The target was Cx9C motif-containing protein 4, mitochondrial, from Ascomycota.

Target sequence: MGDLEKDVKTDPPCHPRACAIQNCIQKNGFDERKCQKEVDALYECCNAFYKKNGDDASTVSCPKANLLRLKMKQRAQGV

Starting nanobody, numbered sequentially rather than by an antibody scheme: QWQLVESGGGLVQAGGSLRLSCTASGRIPSDVYMGWYRQTAGNEREWVAYILGETRTFYADSVKGRFTISRDNAKNTVYLQMNSLKPEDTAVYYCAATRLRISPDSGLTITKSWGQGTPVTVSS

Predicted starting complex, target first:
């Protein structure tokens, strides 16, 4: 994965990590089960984006802050 | 989502060719992956080829150089030209449309639409 501090500041923010998911899916025959590390990397970037810019900020690369937190909690619980 | 209808399957001798067609019920946006999978009895569906937008094409190693995927946006149709067919290519071929989206309101979503399948048999 790339540098988190750099990726939070891209235009749009976190765009490289969204692209990494697409690239992983392309390389794995559309089997998204093989790309879960890339999904986690995007959510890490999105979480850092909201910590830096506040929950009212937005980027097309990220879920809204409340949805992001729900998704991260669900993934930590293995669901 | 989209209804997908495949056609063009059938019986062909090894070394022959077939052209599969997949027509969608409506316009397919440029961020949708259109592609083909195939399946033999007792196995999971195996991806074969896909196209993103008009020109970005991808192939499984087992079909590179023999199969060509293409798209006609005016007809909402994706084609799979299958040349130099081998008995190992025998399968039911499924058209698929896949959309990967990331948005603030929905987060990461992946949706797939499948056709009903068209059988291809390659005899030796």

All structures and binding effects here were computed, so they are plausible estimates and not measurements.

## Variant 1: positions 100 and 104

Predicted summary for leucine 100 to asparagine with proline 104 to tryptophan: a large setback. In the binder's CDR3 loop, Leu100 had rested against target Gln22 and Ile25, while Pro104 met target Val60 and shared a backbone hydrogen bond with Lys64. The variant could not be placed reliably, leaving the cause unresolved. The starting design remained the baseline.

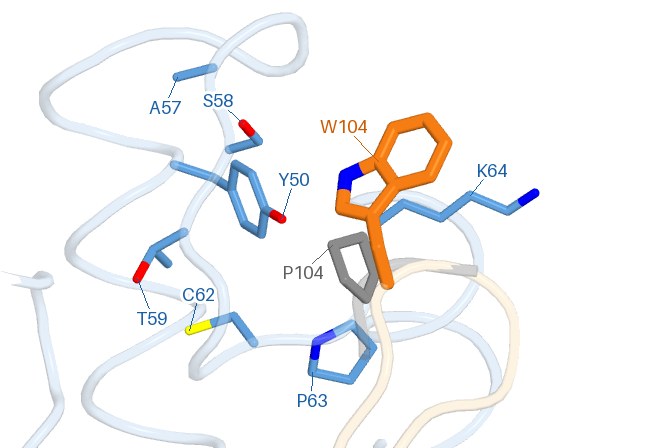
Proline 104 to tryptophan, old side chain gray and new orange, with target residues including Thr59, Pro63 and Lys64 in blue. Only one of the repeated predictions is pictured each time, with dashes for its possible hydrogen bonds; the text follows the consensus of the predictions, so the two can differ.

## Variant 2: positions 106 and 109

Binding after serine 106 to tyrosine and threonine 109 to tyrosine was predicted to be weaker. In CDR3, Ser106 had grazed target Leu67, and tyrosine added only a glancing contact with Lys71. Position 109 never engaged the target steadily. These contacts did not explain the loss.

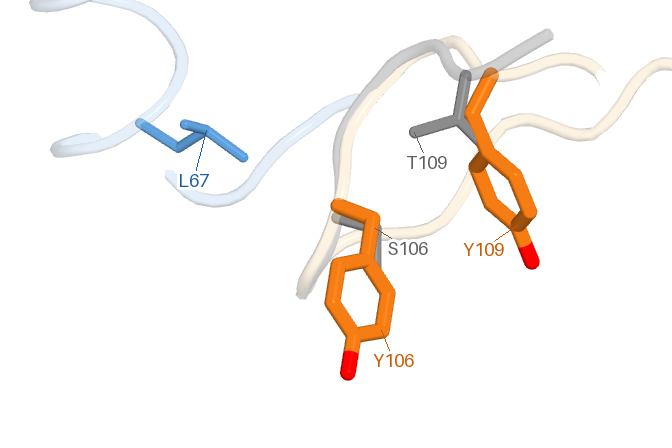
Serine 106 to tyrosine and threonine 109 to tyrosine, with target Leu67.

## Variant 3: positions 52 and 104

Leucine 52 to glutamine with proline 104 to valine was a large loss for predicted binding, and gave no dependable complex. Leu52, in CDR2, had made no consistent target contact. Disturbing Pro104 beside target Val60 and Lys64 may have mattered, although an effect within the nanobody was also possible.

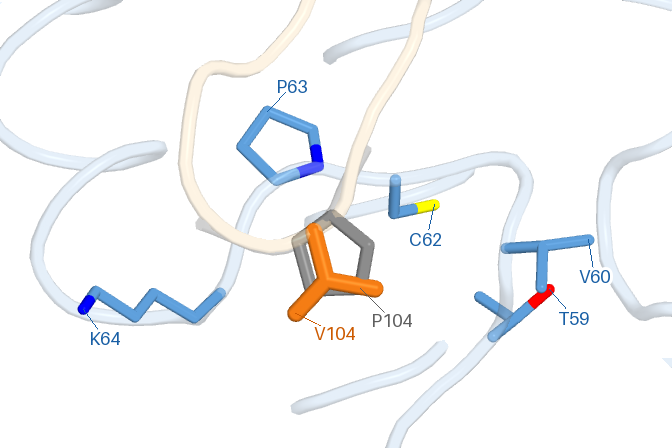
Proline 104 to valine, near target Val60, Pro63 and Lys64.

## Variant 4: positions 102 and 103

Isoleucine 102 to phenylalanine and serine 103 to glycine, placed in the baseline, seemed unfavorable to modelled binding. Phe102 kept isoleucine's contacts with target Leu42 and Ser61 but lost Ala18, and neighboring CDR3 contacts rearranged. Position 103 still only skimmed the target. The ring may have fitted poorly, or glycine may have loosened the loop.

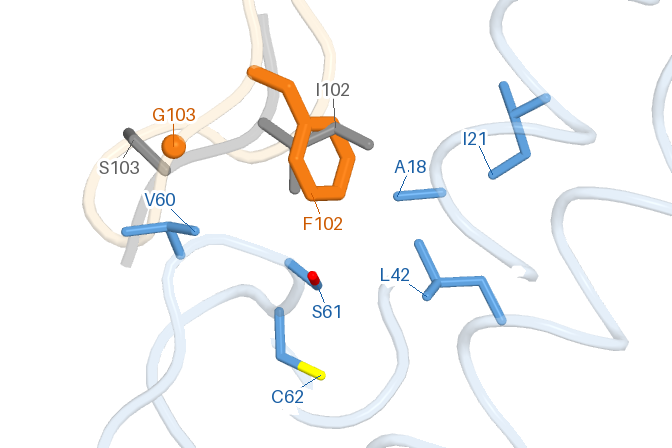
Isoleucine 102 to phenylalanine and serine 103 to glycine, near target Ala18, Leu42 and Ser61.

## Variant 5: positions 56 and 107

The binder with arginine 56 to threonine and glycine 107 to isoleucine was predicted to fall far short of the baseline. Arg56, in CDR2, had brushed target Gln26, and Gly107, in CDR3, lay near target Pro63 and Leu67. No reliable arrangement emerged, so crowding at position 107 was only a possible cause.

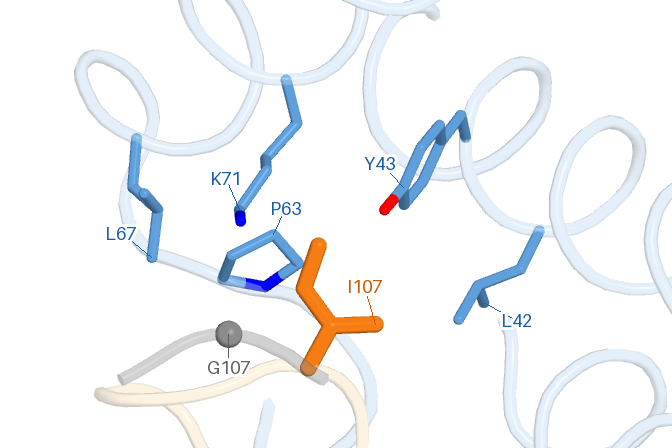
Glycine 107 to isoleucine, near target Tyr43, Pro63 and Leu67.

## Variant 6: positions 104 and 106

Computed summary for proline 104 to threonine with serine 106 to asparagine: a setback. Thr104 kept the backbone hydrogen bond to target Lys64 but lost the packing against Val60, while Asn106 stayed marginal beside target Leu67. The salt bridge from binder framework Glu44 to target Arg33 also disappeared, and either loss could have contributed.

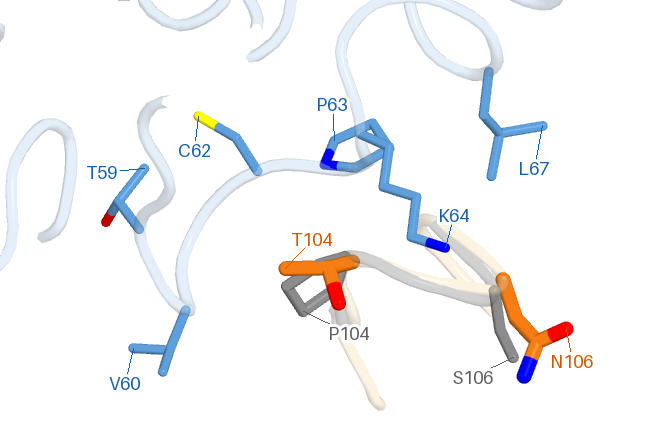
Proline 104 to threonine and serine 106 to asparagine, near target Val60, Lys64 and Leu67.

## Variant 7: positions 50 and 104

Predicted binding after tyrosine 50 to tryptophan and proline 104 to glutamine was about the same. In CDR2, Trp50 kept contact with target Phe30 and added packing and a hydrogen bond at Gln26. Gln104 left target Val60 but bonded to the Thr59 backbone and lay against Lys64, retaining that backbone bond. The added contacts brought no net benefit, so neither substitution was kept.

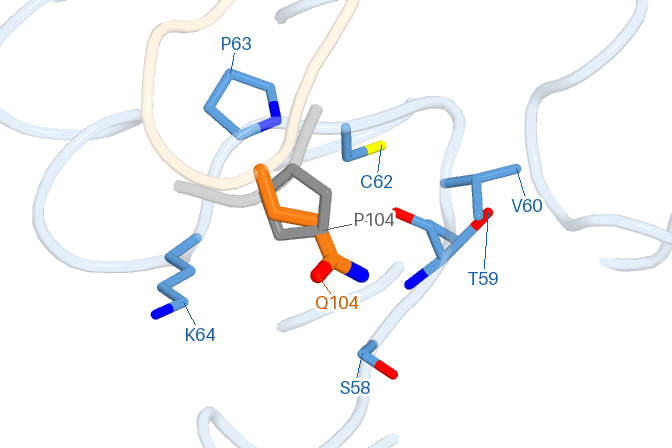
Proline 104 to glutamine, near target Thr59, Val60 and Lys64.

## Variant 8: positions 100 and 103

Leucine 100 to valine with serine 103 to isoleucine was a severe loss for computed binding, leaving no trustworthy complex. The shorter valine may not have reached target Gln22 and Ile25, or isoleucine may have crowded the target loop around Val60, which Ser103 had only skimmed.

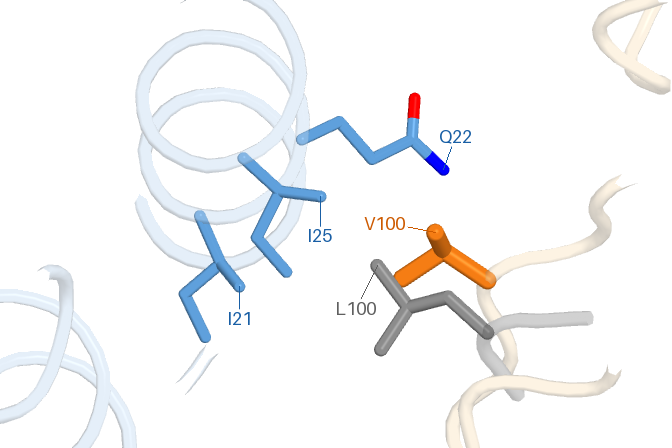
Leucine 100 to valine, with target Ile21, Gln22 and Ile25.

## Variant 9: positions 33 and 110

Introducing tyrosine 33 to asparagine and isoleucine 110 to glutamine appeared highly unfavorable to predicted binding. Tyr33, in CDR1, had covered target Gln26 and Phe30, and Ile110, in CDR3, had met target Ile25 and Glu32. Both substitutions removed nonpolar surface, a plausible cause, though the variant's placement was too uncertain to check.

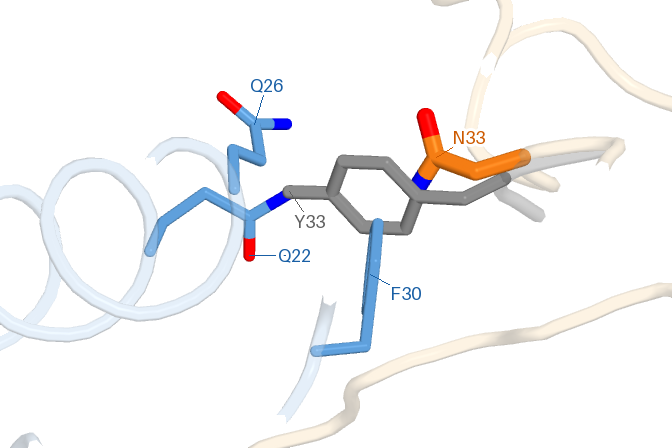
Tyrosine 33 to asparagine, with target Gln22, Gln26 and Phe30.

## Variant 10: positions 58 and 105

The binder with phenylalanine 58 to asparagine and aspartate 105 to glutamate underperformed the baseline in the prediction. Position 58, in CDR2, stayed peripheral near target Gln26. Glu105 touched target Lys64 but lost aspartate's salt bridge, suggesting that side-chain length mattered as well as charge.

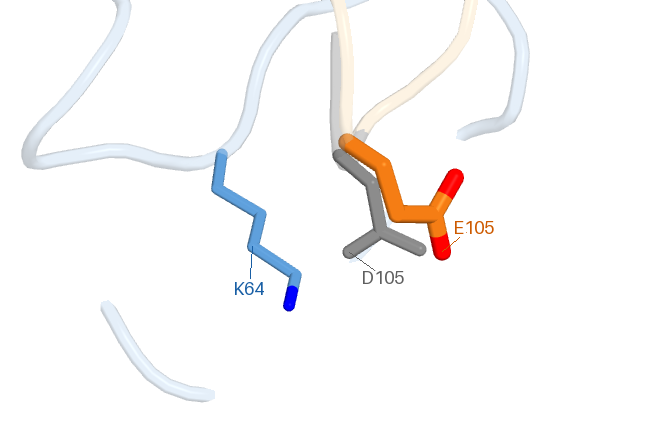
Aspartate 105 to glutamate, with target Lys64.

## Variant 11: positions 33 and 104

Tyrosine 33 to valine with proline 104 to methionine amounted to a predicted setback. Val33 touched target Gln22 and Gln26 but lost Phe30, and Met104 packed against target Lys64 instead of Val60. The binder shifted, breaking its framework contacts from Tyr37 and Trp47 to target Gly29 and from Glu44 to target Arg33. New contacts at target Gln26 and Lys27 apparently did not compensate.

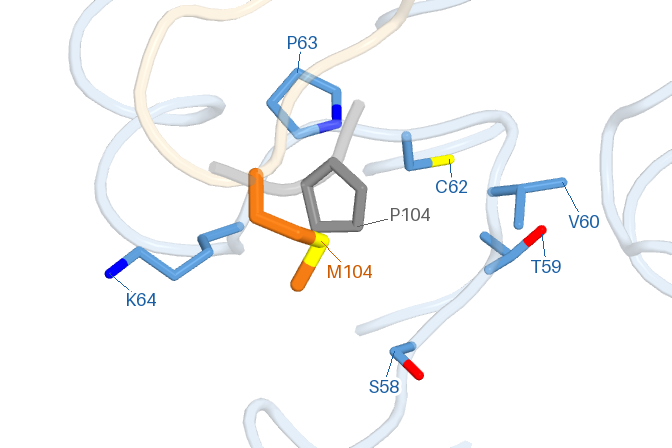
Proline 104 to methionine, near target Val60, Pro63 and Lys64.

## Variant 12: positions 100 and 102

After leucine 100 to proline and isoleucine 102 to leucine, modelled binding was essentially unchanged. Pro100 exchanged target Gln22 and Ile25 for Phe30, while Leu102 kept target Ala18 and Ser61 but lost Leu42. New packing on Phe30, also from binder Ile110, may have offset the losses. The starting design was still the baseline.

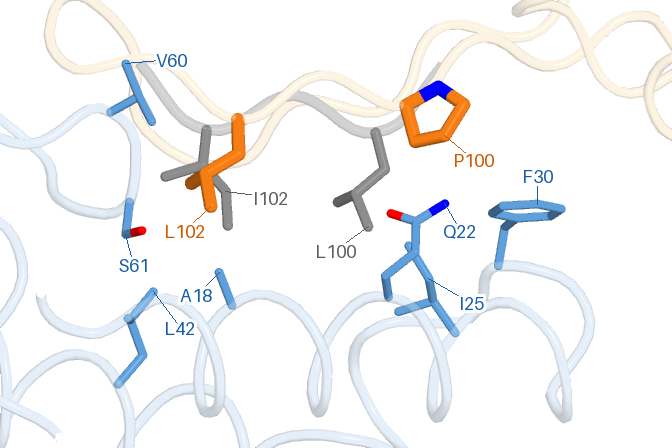
Leucine 100 to proline and isoleucine 102 to leucine, near target Ala18, Ile25, Phe30 and Ser61.

## Variant 13: positions 58 and 105

Phenylalanine 58 to leucine with aspartate 105 to tyrosine was a major loss for expected binding, with no dependable placement. Binder Phe58 had merely grazed target Gln26, so removing the charge that paired with target Lys64 was the likelier cause, though it was not tested alone.

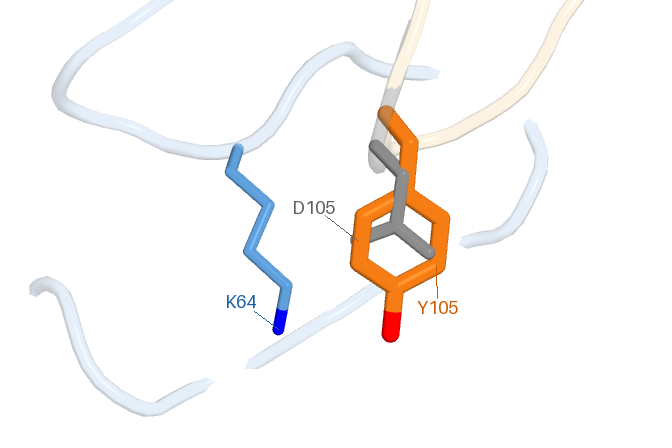
Aspartate 105 to tyrosine, with target Lys64.

## Variant 14: positions 103 and 106

Serine 103 to glycine and serine 106 to methionine, added to the baseline, seemed unfavorable to computed binding. Both positions kept their faint contacts, around target Val60 and Leu67 respectively, and binder Pro104 gained packing on target Lys64. The contacts offered no explanation, though glycine may have made CDR3 too flexible.

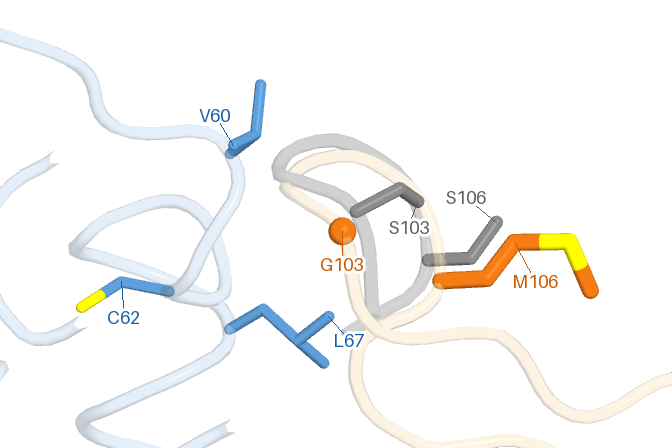
Serine 103 to glycine and serine 106 to methionine, with target Val60, Cys62 and Leu67.

## Variant 15: positions 58 and 103

The binder with phenylalanine 58 to proline and serine 103 to valine trailed the baseline badly in predicted binding and could not be positioned with confidence. Both original residues had touched the target only lightly. Proline may have distorted the binder's backbone, or branched valine may have fitted poorly beside target Val60.

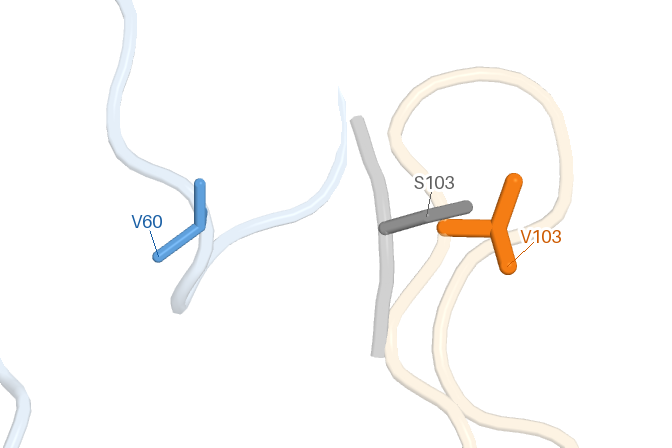
Serine 103 to valine, with target Val60.

## Variant 16: positions 100 and 106

Predicted summary for leucine 100 to phenylalanine with serine 106 to threonine: an improvement. Phe100 kept target Gln22 and Ile25 and also reached Ile21 and Phe30, while binder Trp47 gained target Lys27. Thr106 still only brushed target Leu67, so the ring's wider coverage of a hydrophobic patch was the likelier, though unisolated, explanation. Both substitutions entered the baseline.

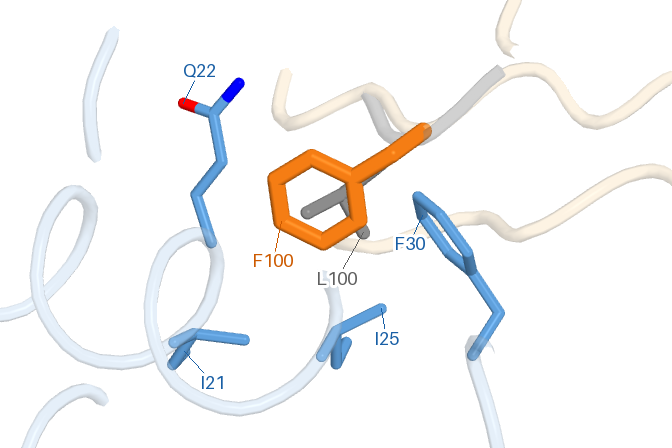
Leucine 100 to phenylalanine, with target Ile21, Gln22, Ile25 and Phe30.

## Variant 17: positions 56 and 110

Binding after arginine 56 to tyrosine and isoleucine 110 to histidine was computed to be weaker than the new baseline's. Tyr56 lost a faint contact with target Gln26. His110 kept packing against target Glu32, added a hydrogen bond to it and reached Phe30. Burying a more polar side chain may have cost more than these contacts returned, and both substitutions were dropped.

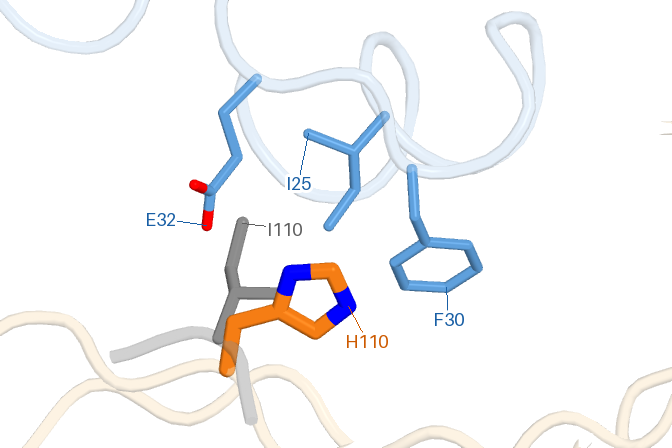
Isoleucine 110 to histidine, with target Ile25, Phe30 and Glu32.

## Variant 18: positions 98 and 102

Threonine 98 to leucine with isoleucine 102 to leucine was a large gain for predicted binding. In CDR3, Leu98 met target Phe30 as threonine had, but with a wholly nonpolar side chain that probably suited the ring better. Leu102 added target Leu42 to Ala18 and Ser61. Binder Tyr50 gained hydrogen bonds to the target backbone at Gly29 and Phe30, and binder Ile110 regained target Ile25. Leu102 had earlier appeared in a neutral pair, but on another baseline, so credit could not be divided. Both substitutions were kept.

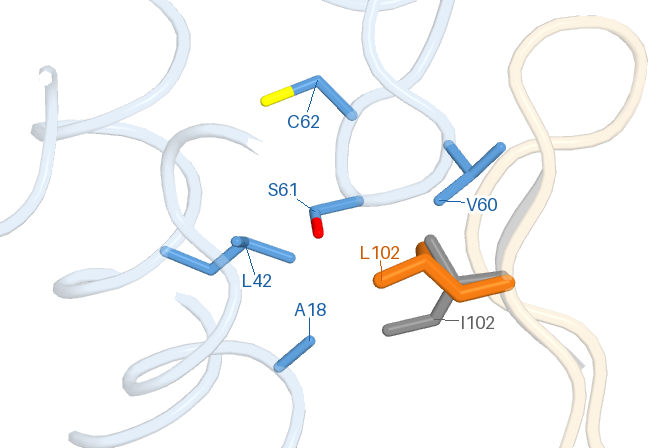
Isoleucine 102 to leucine, near target Ala18, Leu42 and Ser61.

## What the predictions favored

Variant 18 was the best design, with far better predicted binding than the start and a confidently modelled interface. It carried Leu98, Phe100, Leu102 and Thr106.

Final sequence: QWQLVESGGGLVQAGGSLRLSCTASGRIPSDVYMGWYRQTAGNEREWVAYILGETRTFYADSVKGRFTISRDNAKNTVYLQMNSLKPEDTAVYYCAALRFRLSPDTGLTITKSWGQGTPVTVSS

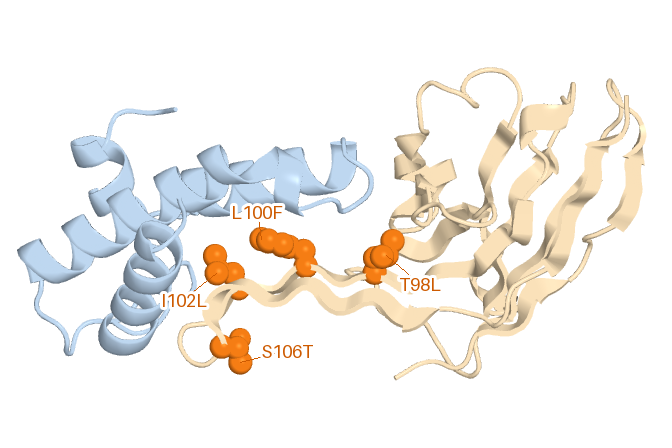
The whole final complex, target pale blue and binder pale orange, with side chains that differ from the start as orange spheres.

The predictions favored hydrophobic and aromatic coverage of the target patch formed by Ile21, Ile25 and Phe30, supplied by binder Leu98, Phe100 and Ile110. Binder Tyr33 and Tyr50 combined ring packing on Phe30 with nearby hydrogen bonds, and aliphatic Leu102 fitted against target Ala18, Leu42 and Ser61.

Around this core, the favored design kept Pro104 against target Val60 and the short, acidic Asp105 paired with target Lys64. Its framework contributed Tyr37 and Trp47 at target Gly29, and Glu44 opposite target Arg33.

Substitutions always came in pairs, so the warnings are tentative. The predictions argued against polar replacements at binder positions 100 and 110, smaller residues at 33, an aromatic ring at 102, and replacing Ser103, Asp105 or Gly107. No variant that replaced Pro104 or placed a large side chain at 106 improved on its baseline.